Researcher: The surface to cover, on a bacterial Pleckstrin homology domain-containing protein from Rhodococcus, is a hydrophobic patch where a helix meets strands, edged with arginines.

The target: MTTMRIDDGTLRVRLTTFEKIAGLIGNVDVPLTSIRKVEAHQDGLSAVRGIRAPGLGLPRVRNIGSWRGPGRNDLVSVRRGQPALRIELEGHKRTALVLGADDAEQWAHKLRTAASC

The starting design, a helical minibinder of 83 residues: QSIIARLMRELVEVYRDFVEFVEENGEDEEEGEEVMEFMKEFFKEMVEEVYENAKSEEEAIRILERYLNTLKRIYERFKKYFQ

Modelled complex:
């Protein structure tokens, strides 16, 4: 299961081995000062923006990988029917993190508070 | 023997090889469990997509070919990761 924690002013995201392989992605740490906007979505598929880079997934069910476009390099790991966070960043190589979490609404409030956005 | 039957046989064969590879080369039980859960979703979605969207045998074949190619790519990616 993808996990998140806030430690030392940093949001630390840890992906499973499956997520890393299927999406050709890795763990990511983002300073809270890089967070500009946090959205909670009831269905994670609705939080995805852009065009999937060559990768793996079931487009209607499970999206794992990088989503790209002009000014976009989003890290995505979401499931149909699972709530998700969309965390928009500035000053980071990723433009957003889009992560499935059953408690996405609670996390959104926590992150907005911690990042003063 | 129909094209659909051949595609289904190939899908099952690749699935079997992939699962055996993960069982032999994976580092822990959690990797195997996650792969099995993904494969369950994979086949469920494949069947649902054919049922919902294929208006002809030709469309069903195209959907199954897409799923077969996806599964082969997943397996190749796992092989590269563990080599």
């Amino acid at each position: 299961m993808t996990t998140m924690r806030i430690d030392d002013g940093t949001l630390r995201v840890r992906l499973t081995t499956f997520e890393k392989i299927a999406g050709l992605i890795g763990n990511v740490d983002v300073p809270l000062t890089s967070i500009r906007k946090v959205e909670a979505h009831q269905d994670g598929l609705s939080a995805v923006r852009g065009i999937r880079a060559p990768g793996l997934g079931l487009p209607r069910v499970r999206n794992i990988g990088s989503w790209r476009g002009p000014g976009r390099n989003d890290l995505v790991s979401v499931r149909r029917g699972q709530p998700a966070l969309r965390i928009e960043l500035e000053g980071h190589k990723r433009t957003a993190l889009v992560l499935g979490a059953d408690d996405a609404e609670q996390w959104a409030h926590k992150l907005r508070t911690a990042a003063s956005c | 023997q129909s094209i659909i039957a051949r595609l289904m046989r190939e899908l099952v064969e690749v699935y079997r090889d992939f699962v055996e590879f993960v069982e032999e080369n994976g580092e822990d039980e959690e990797e195997g469990e996650e792969v099995m859960e993904f494969m369950k979703e994979f086949f469920k979605e494949m069947v649902e997509e054919v049922y919902e969207n294929a208006k002809s045998e030709e469309e069903a074949i195209r959907i199954l070919e897409r799923y077969l190619n996806t599964l082969k790519r997943i397996y190749e990616r796992f092989k590269k990761y563990f080599q």

Modeller: The binder's second and third helices cover target Phe18, Ile21, Leu56 and Leu58, while its glutamates reach target Arg60, Arg79 and Arg80. Every structure and change in binding here is predicted, not measured. Each mutant is made from, and compared with, the best design so far, called the reference.

Researcher: In the binder's second helix, Phe42 touches target Leu58, while Glu45 touches target Val61 and forms salt bridges with Arg60 and Arg80. Any binding benefit from Phe42Tyr with Glu45Gln?

Modeller: None, the pair is a predicted liability. No reliable pose emerges. Burying a hydroxyl or losing the charge could be responsible, but their effects can't be separated.

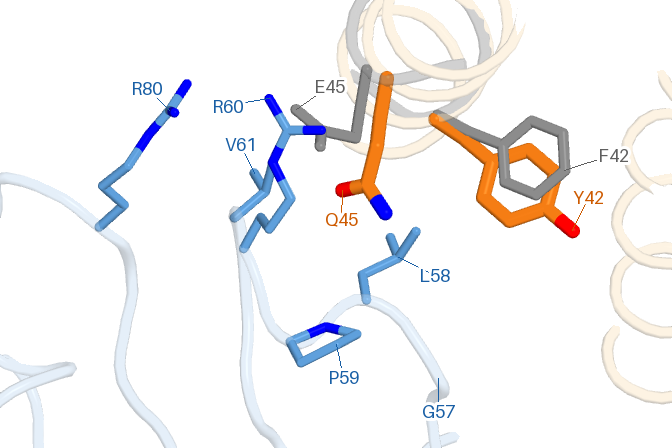
Phe42Tyr and Glu45Gln near target Leu58, Arg60 and Arg80, with old side chains gray, new ones orange and target residues blue. Throughout, dashed lines are the polar contacts of just the one model drawn; the description keeps to bonds found in a majority of the models.

Researcher: Binder Asn53, late in that helix, only grazes target Arg60. Is Asn53Glu a gain, a loss or a wash?

Modeller: A predicted wash, so the reference stays. Glu53 forms a salt bridge with target Arg60, binder Glu37 pairs with target Arg79, and binder Arg77 hydrogen-bonds to the target's Gly55 backbone. Exposed polar contacts may barely repay the cost of shedding water.

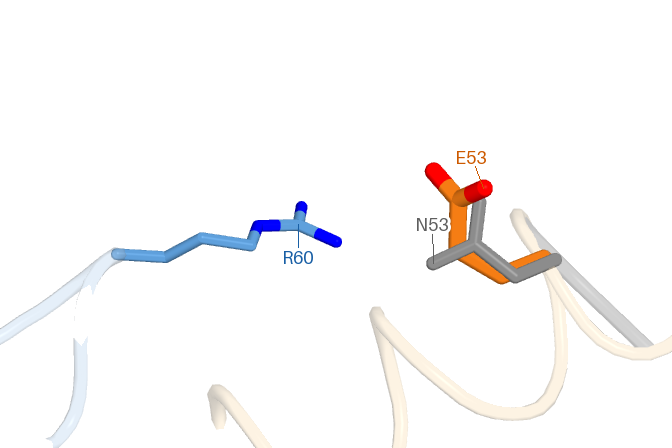
Asn53Glu beside target Arg60.

Researcher: Arg77, in the binder's third helix, lies against target Ile21, Leu24 and Leu56 and hydrogen-bonds to the Ala22 backbone. I need something at least as good as the reference. Does Arg77Trp clear that bar?

Modeller: No, it is predicted to fall far short. Its placement is uncertain, but a broad, rigid indole may not fit where flexible arginine does.

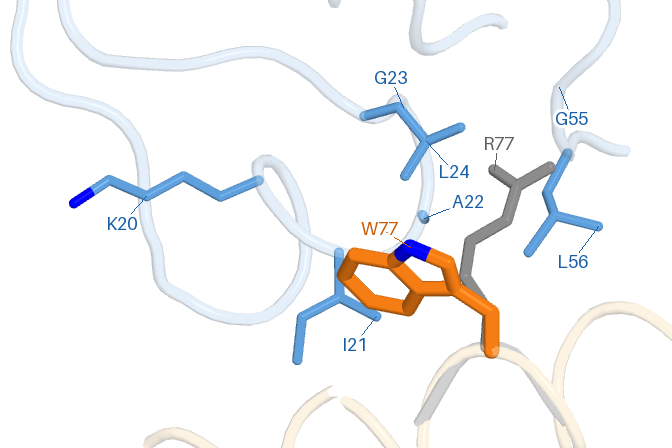
Arg77Trp laid onto the reference pose, near target Ile21, Ala22, Leu24 and Leu56.

Researcher: Binder Gly26, in a loop, has no lasting target contact, and Asn53 grazes target Arg60. Any benefit from Gly26Met with Asn53Glu?

Modeller: Yes, a large predicted benefit, and this becomes the reference. Met26 rests on target Thr17, and Glu53 pairs with target Arg60 as binder Glu52 lets go. Binder Arg77 gains the bond to target Gly55. Since Asn53Glu alone is neutral, methionine probably makes the difference, perhaps by extending the packing or steadying the loop.

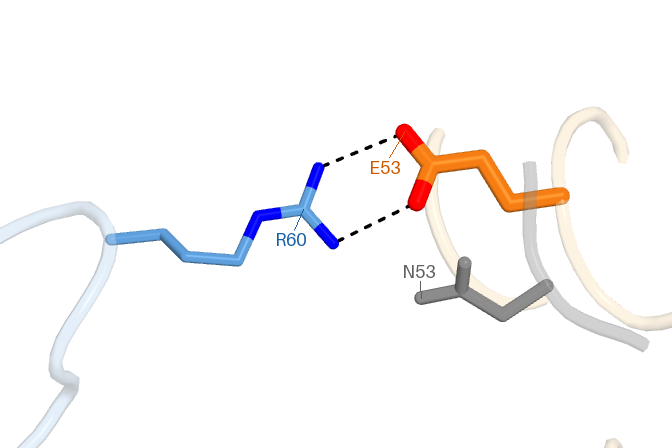
Asn53Glu, one of the two mutations, with target Arg60.

Researcher: Binder Phe38 contacts target Phe18, Leu56 and Leu58, and binder Phe78 contacts target Phe18 and Ile21. Quick check on Phe38Ala with Phe78Met: gain, loss or wash?

Modeller: A large predicted loss, with no dependable pose. Removing both rings probably hollows out the hydrophobic centre of the interface, though this pair can't apportion the damage.

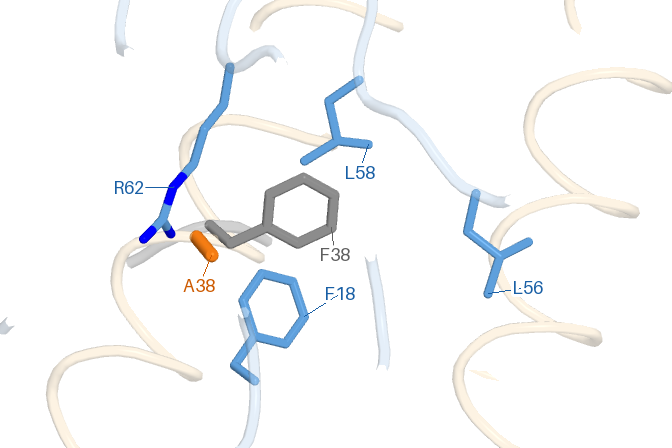
Phe38Ala among target Phe18, Leu56, Leu58 and Arg62.

Researcher: Phe78Trp alone enlarges that third-helix ring over target Phe18 and Ile21. Does it at least match the reference?

Modeller: No, its predicted binding falls short. Tryptophan touches the same residues, so the contacts don't explain the drop. The larger ring may fit less comfortably.

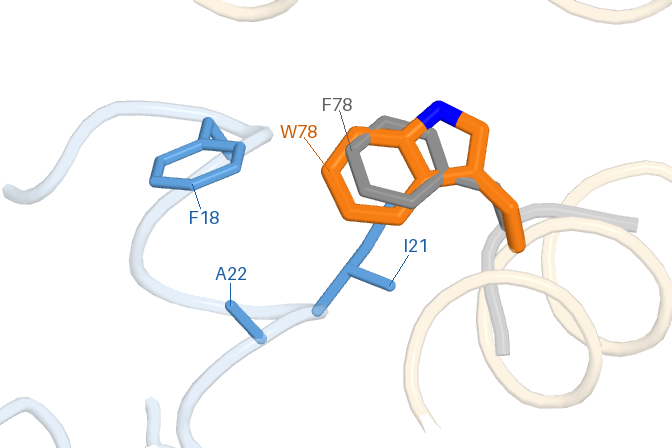
Phe78Trp beside target Phe18, Ile21 and Ala22.

Researcher: Binder Val35, in the second helix, touches target Phe18, and Ile74, in the third, touches target Leu56. Any benefit from Val35Trp with Ile74Tyr?

Modeller: None, they are a computed liability. Both keep their partners, and Tyr74 adds target Ala22 and a hydrogen bond to the Leu56 backbone. But neighbours shift: binder Phe38 trades target Leu56 for Arg62, binder Tyr67 leaves target Leu58, and binder Arg77 changes partners. The added bulk may disturb the surrounding fit.

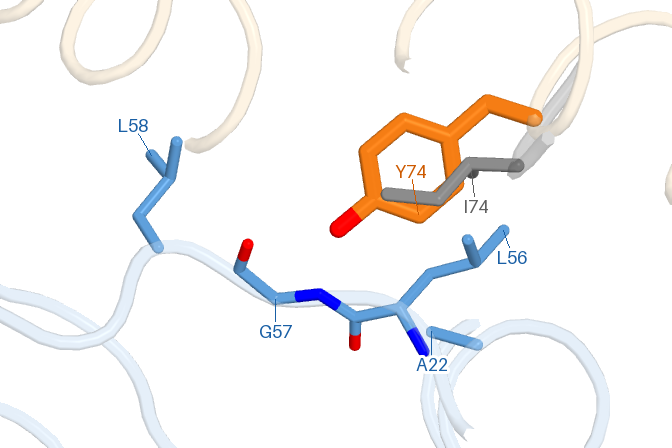
Ile74Tyr near target Ala22, Leu56 and Leu58.

Researcher: Early in the second helix, binder Glu31 hydrogen-bonds to target Thr17. Binder Glu34 bonds to target Thr16, touches Phe18 and pairs with Arg62, close to the like-charged Glu19. Glu31Tyr with Glu34Tyr: gain, loss or wash?

Modeller: A large loss in predicted binding. No trustworthy pose comes out, but two bulky rings may crowd this polar edge.

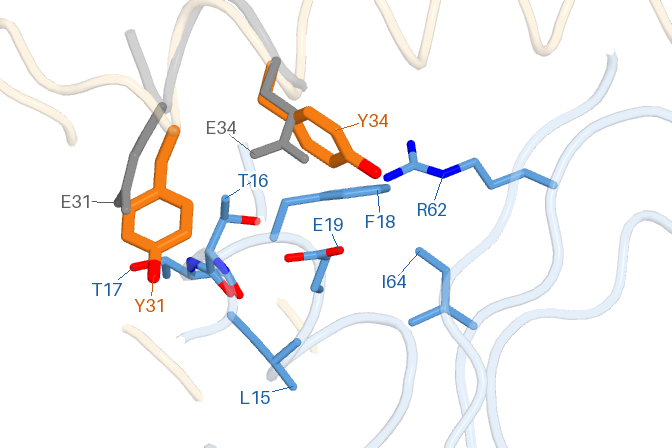
Glu31Tyr and Glu34Tyr laid onto the reference pose, near target Thr16, Thr17, Phe18 and Arg62.

Researcher: Further along, binder Glu37 brushes target Arg79, and binder Glu49 lies against target Arg60 in a salt bridge. Does Glu37Arg with Glu49Asp hold the reference's level?

Modeller: No, it is predicted to bind less well. Arg37 finds no steady partner, and Asp49 keeps the bridge but loses the packing. The shorter reach, or a positive charge near target Arg79, could account for it.

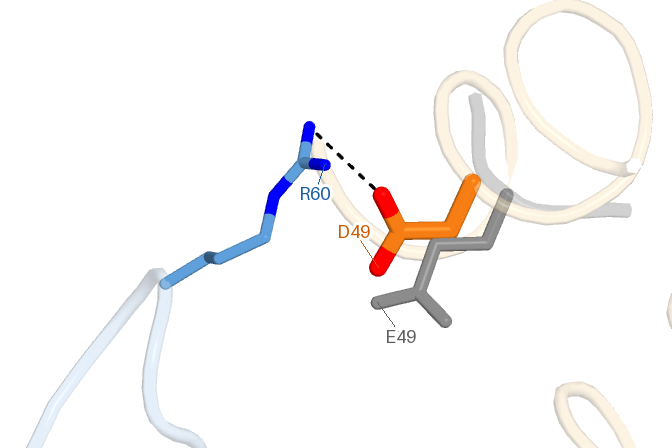
Glu49Asp beside target Arg60.

Researcher: Binder Ile74 sits against target Leu56. Any benefit from Ile74Leu?

Modeller: Yes, a predicted benefit, and it joins the reference. Leu74 contacts target Phe18 and Ala22 instead. Moving the branch away from the backbone seems to aim the same hydrophobic volume at the target's helix, and leucine generally suits helices better.

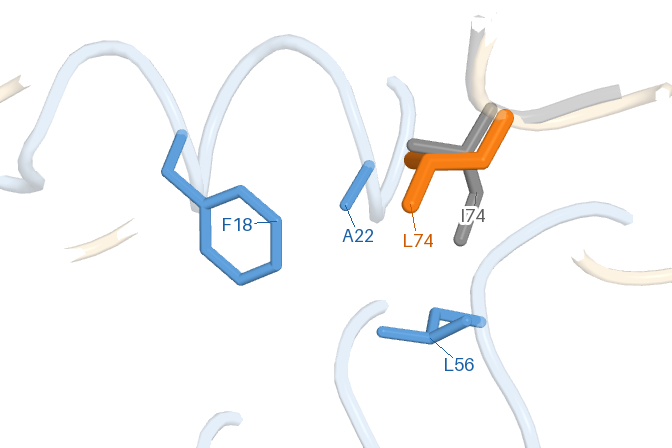
Ile74Leu among target Phe18, Ala22 and Leu56.

Researcher: Binder Glu31 bonds to target Thr17. Binder Arg77 now touches target Ile21 and Leu24 and bonds to the Ala22 and Gly55 backbones. Glu31Asn with Arg77His: gain, loss or wash?

Modeller: A computed wash, and neither is kept. Asn31 only skims the target, and His77 retains just target Leu24. Binder Phe38 gains target Val61, while binder Leu74 loses target Phe18. The lost hydrogen bonds appear dispensable, unless other changes offset them.

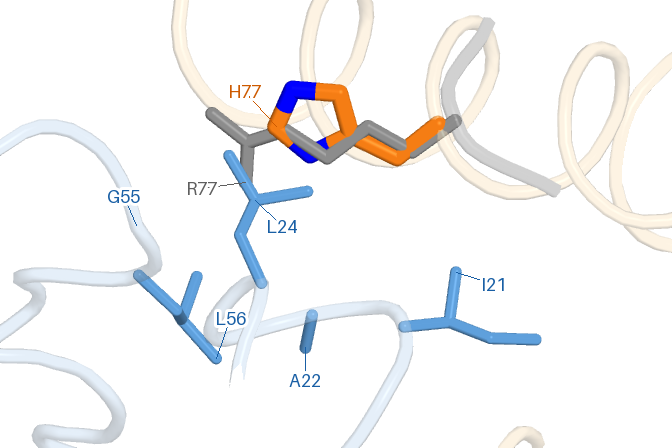
Arg77His near target Ile21, Ala22, Leu24 and Gly55.

Researcher: Binder Glu49 rests against target Arg60, and Tyr81, near the binder's end, covers target Thr17 and Ile21. Does Glu49Gln with Tyr81Leu clear the bar?

Modeller: No, the prediction puts it far below. Gln49 still touches target Arg60, but Leu81 reaches only target Ile21. Binder Met26 also loses target Thr17, and binder Arg77 its bond to target Ala22. Uncovering Thr17 is a plausible cause, though the lost charge may contribute.

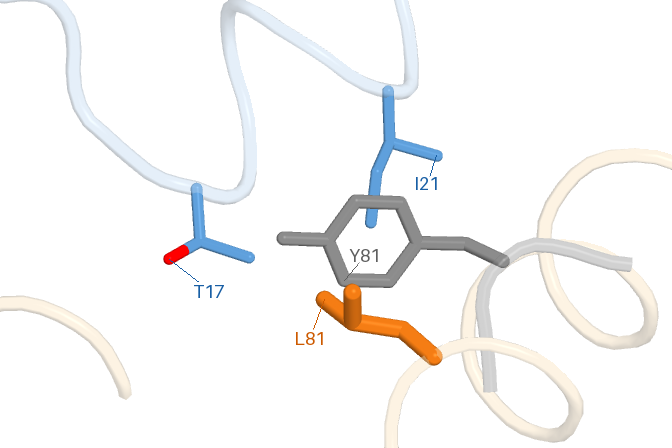
Tyr81Leu beside target Thr17 and Ile21.

Researcher: Binder Glu34 contacts target Thr16 and Phe18, near Glu19, and binder Glu37 brushes target Arg79. Any benefit from Glu34His with Glu37Asp?

Modeller: No predicted benefit and no harm, so the reference stands. His34 touches target Thr16 and bonds to the Met1 backbone, while Asp37 makes no lasting contact. Relief from repulsion by target Glu19 may balance the contacts given up.

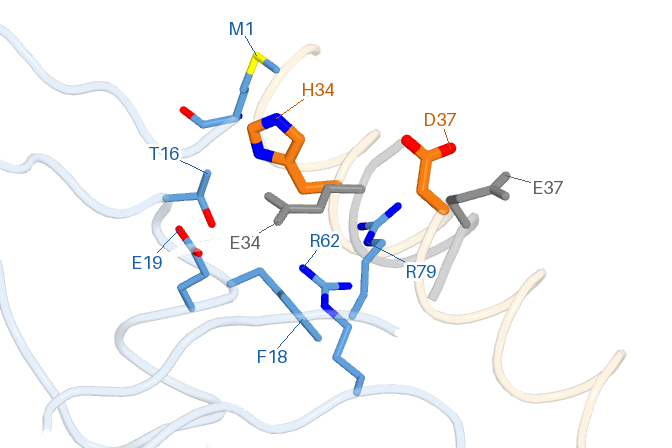
Glu34His and Glu37Asp with target Met1, Thr16, Glu19 and Arg79.

Researcher: Binder Glu34 has those same contacts, and Glu53 pairs with target Arg60. Glu34Asp with Glu53Arg: gain, loss or wash?

Modeller: A large modelled loss. Asp34 still bonds to target Thr16 and touches Phe18. Arg53, however, puts a positive charge beside target Arg60, and binder Glu49 loses its packing there. Repulsion is the likelier cause, though it isn't isolated.

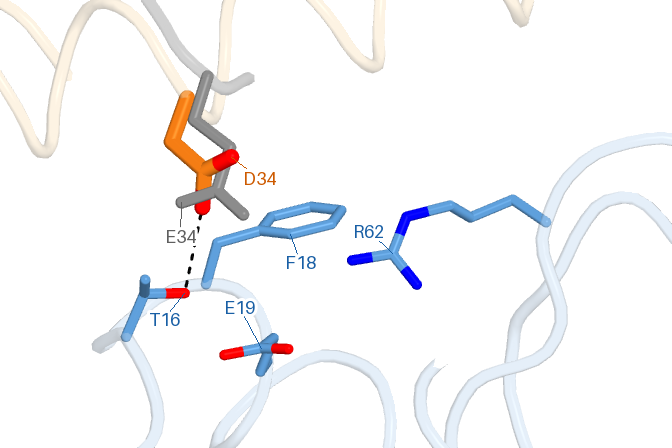
Glu34Asp near target Thr16, Phe18, Glu19 and Arg62.

Researcher: Binder Phe38 now spans target Phe18, Leu56, Leu58 and Arg62. Is Phe38Ala alone at least as good as the reference?

Modeller: No, predicted binding is far weaker. Ala38 reaches only target Phe18. New contacts, including binder Met39 on target Leu58, don't compensate. The ring apparently ties the target's helix and strands into one packed surface.

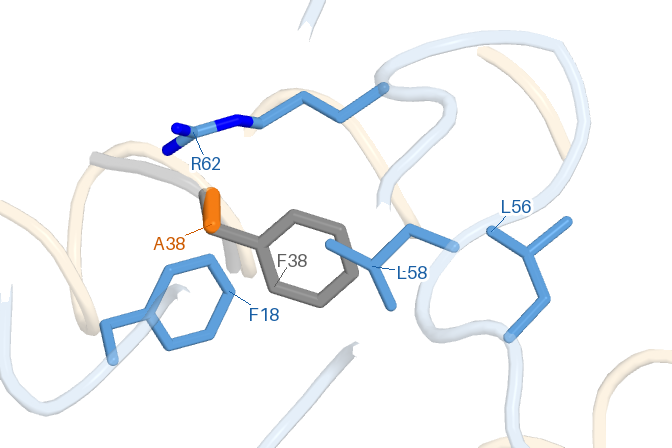
Phe38Ala with target Phe18, Leu56, Leu58 and Arg62.

Researcher: Binder Phe78 still lies on target Phe18 and Ile21. Any benefit from Phe78Leu?

Modeller: None, it is expected to weaken binding. Leu78 keeps target Ile21 but loses Phe18, and binder Glu49 and Tyr67 lose their packing on target Arg60 and Leu58 respectively. With tryptophan also worse, phenylalanine's size and shape seem to suit this spot.

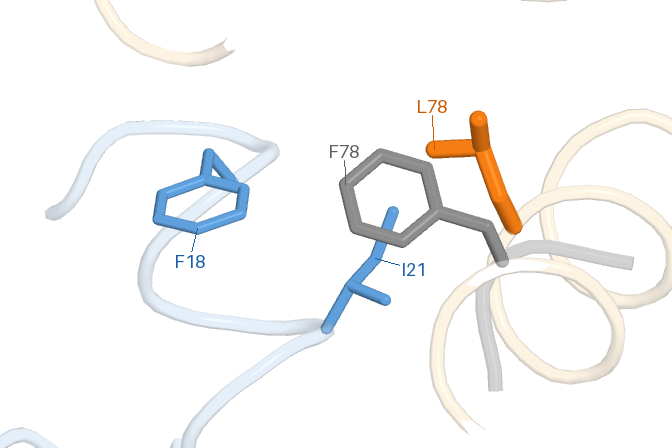
Phe78Leu beside target Phe18 and Ile21.

Researcher: Binder Val47, in the second helix, has no steady target contact, while Arg77 engages target Ile21, Ala22, Leu24 and Gly55. Val47Tyr with Arg77Asn: gain, loss or wash?

Modeller: A predicted gain, and both are kept. Tyr47 stays off the target, and Asn77 only grazes it. Binder Phe38 picks up target Val61, while binder Val35 leaves target Phe18. These contacts don't explain the gain, and neither mutation can be credited alone.

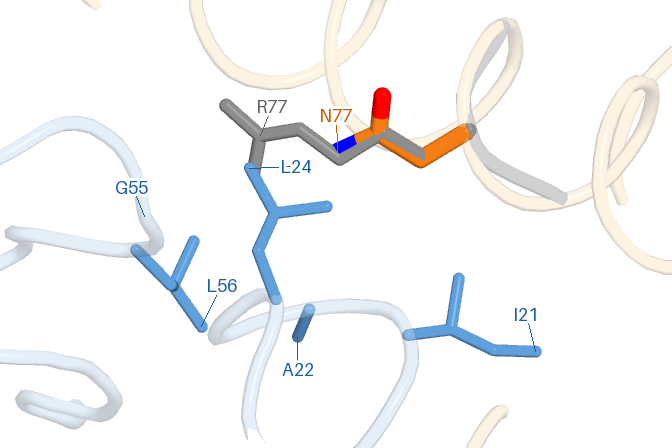
Arg77Asn near target Ile21, Ala22, Leu24 and Gly55.

Researcher: Which design comes out best overall?

Modeller: The one carrying Gly26Met, Val47Tyr, Asn53Glu, Ile74Leu and Arg77Asn. It is predicted to bind far better than the start, with a confidently modelled interface.

Its sequence: QSIIARLMRELVEVYRDFVEFVEENMEDEEEGEEVMEFMKEFFKEMYEEVYEEAKSEEEAIRILERYLNTLKRLYENFKKYFQ

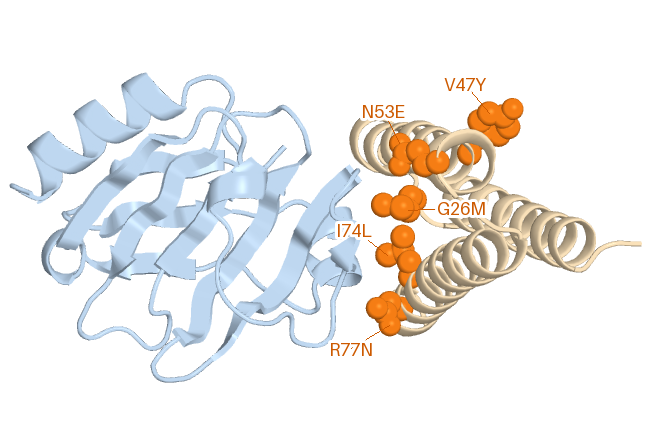
The whole final complex, with the target pale blue, the binder pale orange and side chains that differ from the start as orange spheres.

Researcher: So what does this target want from a binder?

Modeller: The predictions favor a closely fitted hydrophobic centre: binder Phe38 across target Phe18, Leu56 and Leu58, binder Phe78 on target Phe18 and Ile21, and binder Leu74 on target Phe18 and Ala22. They also favor covering target Thr17 with binder Met26 and probably Tyr81. Facing target Arg60, they favor keeping binder glutamates at 45, 49 and 53, although that evidence comes from paired mutations and adding Glu53 alone changes little.

They disfavor shrinking binder Phe38, resizing Phe78, tryptophan at 77, and paired large aromatics at 31 and 34 or at 35 and 74. Positive charge facing the target's arginines also looks costly. Binder position 77 can take a smaller polar residue, at least in the pairs tried, so more hydrogen bonds need not mean better predicted binding.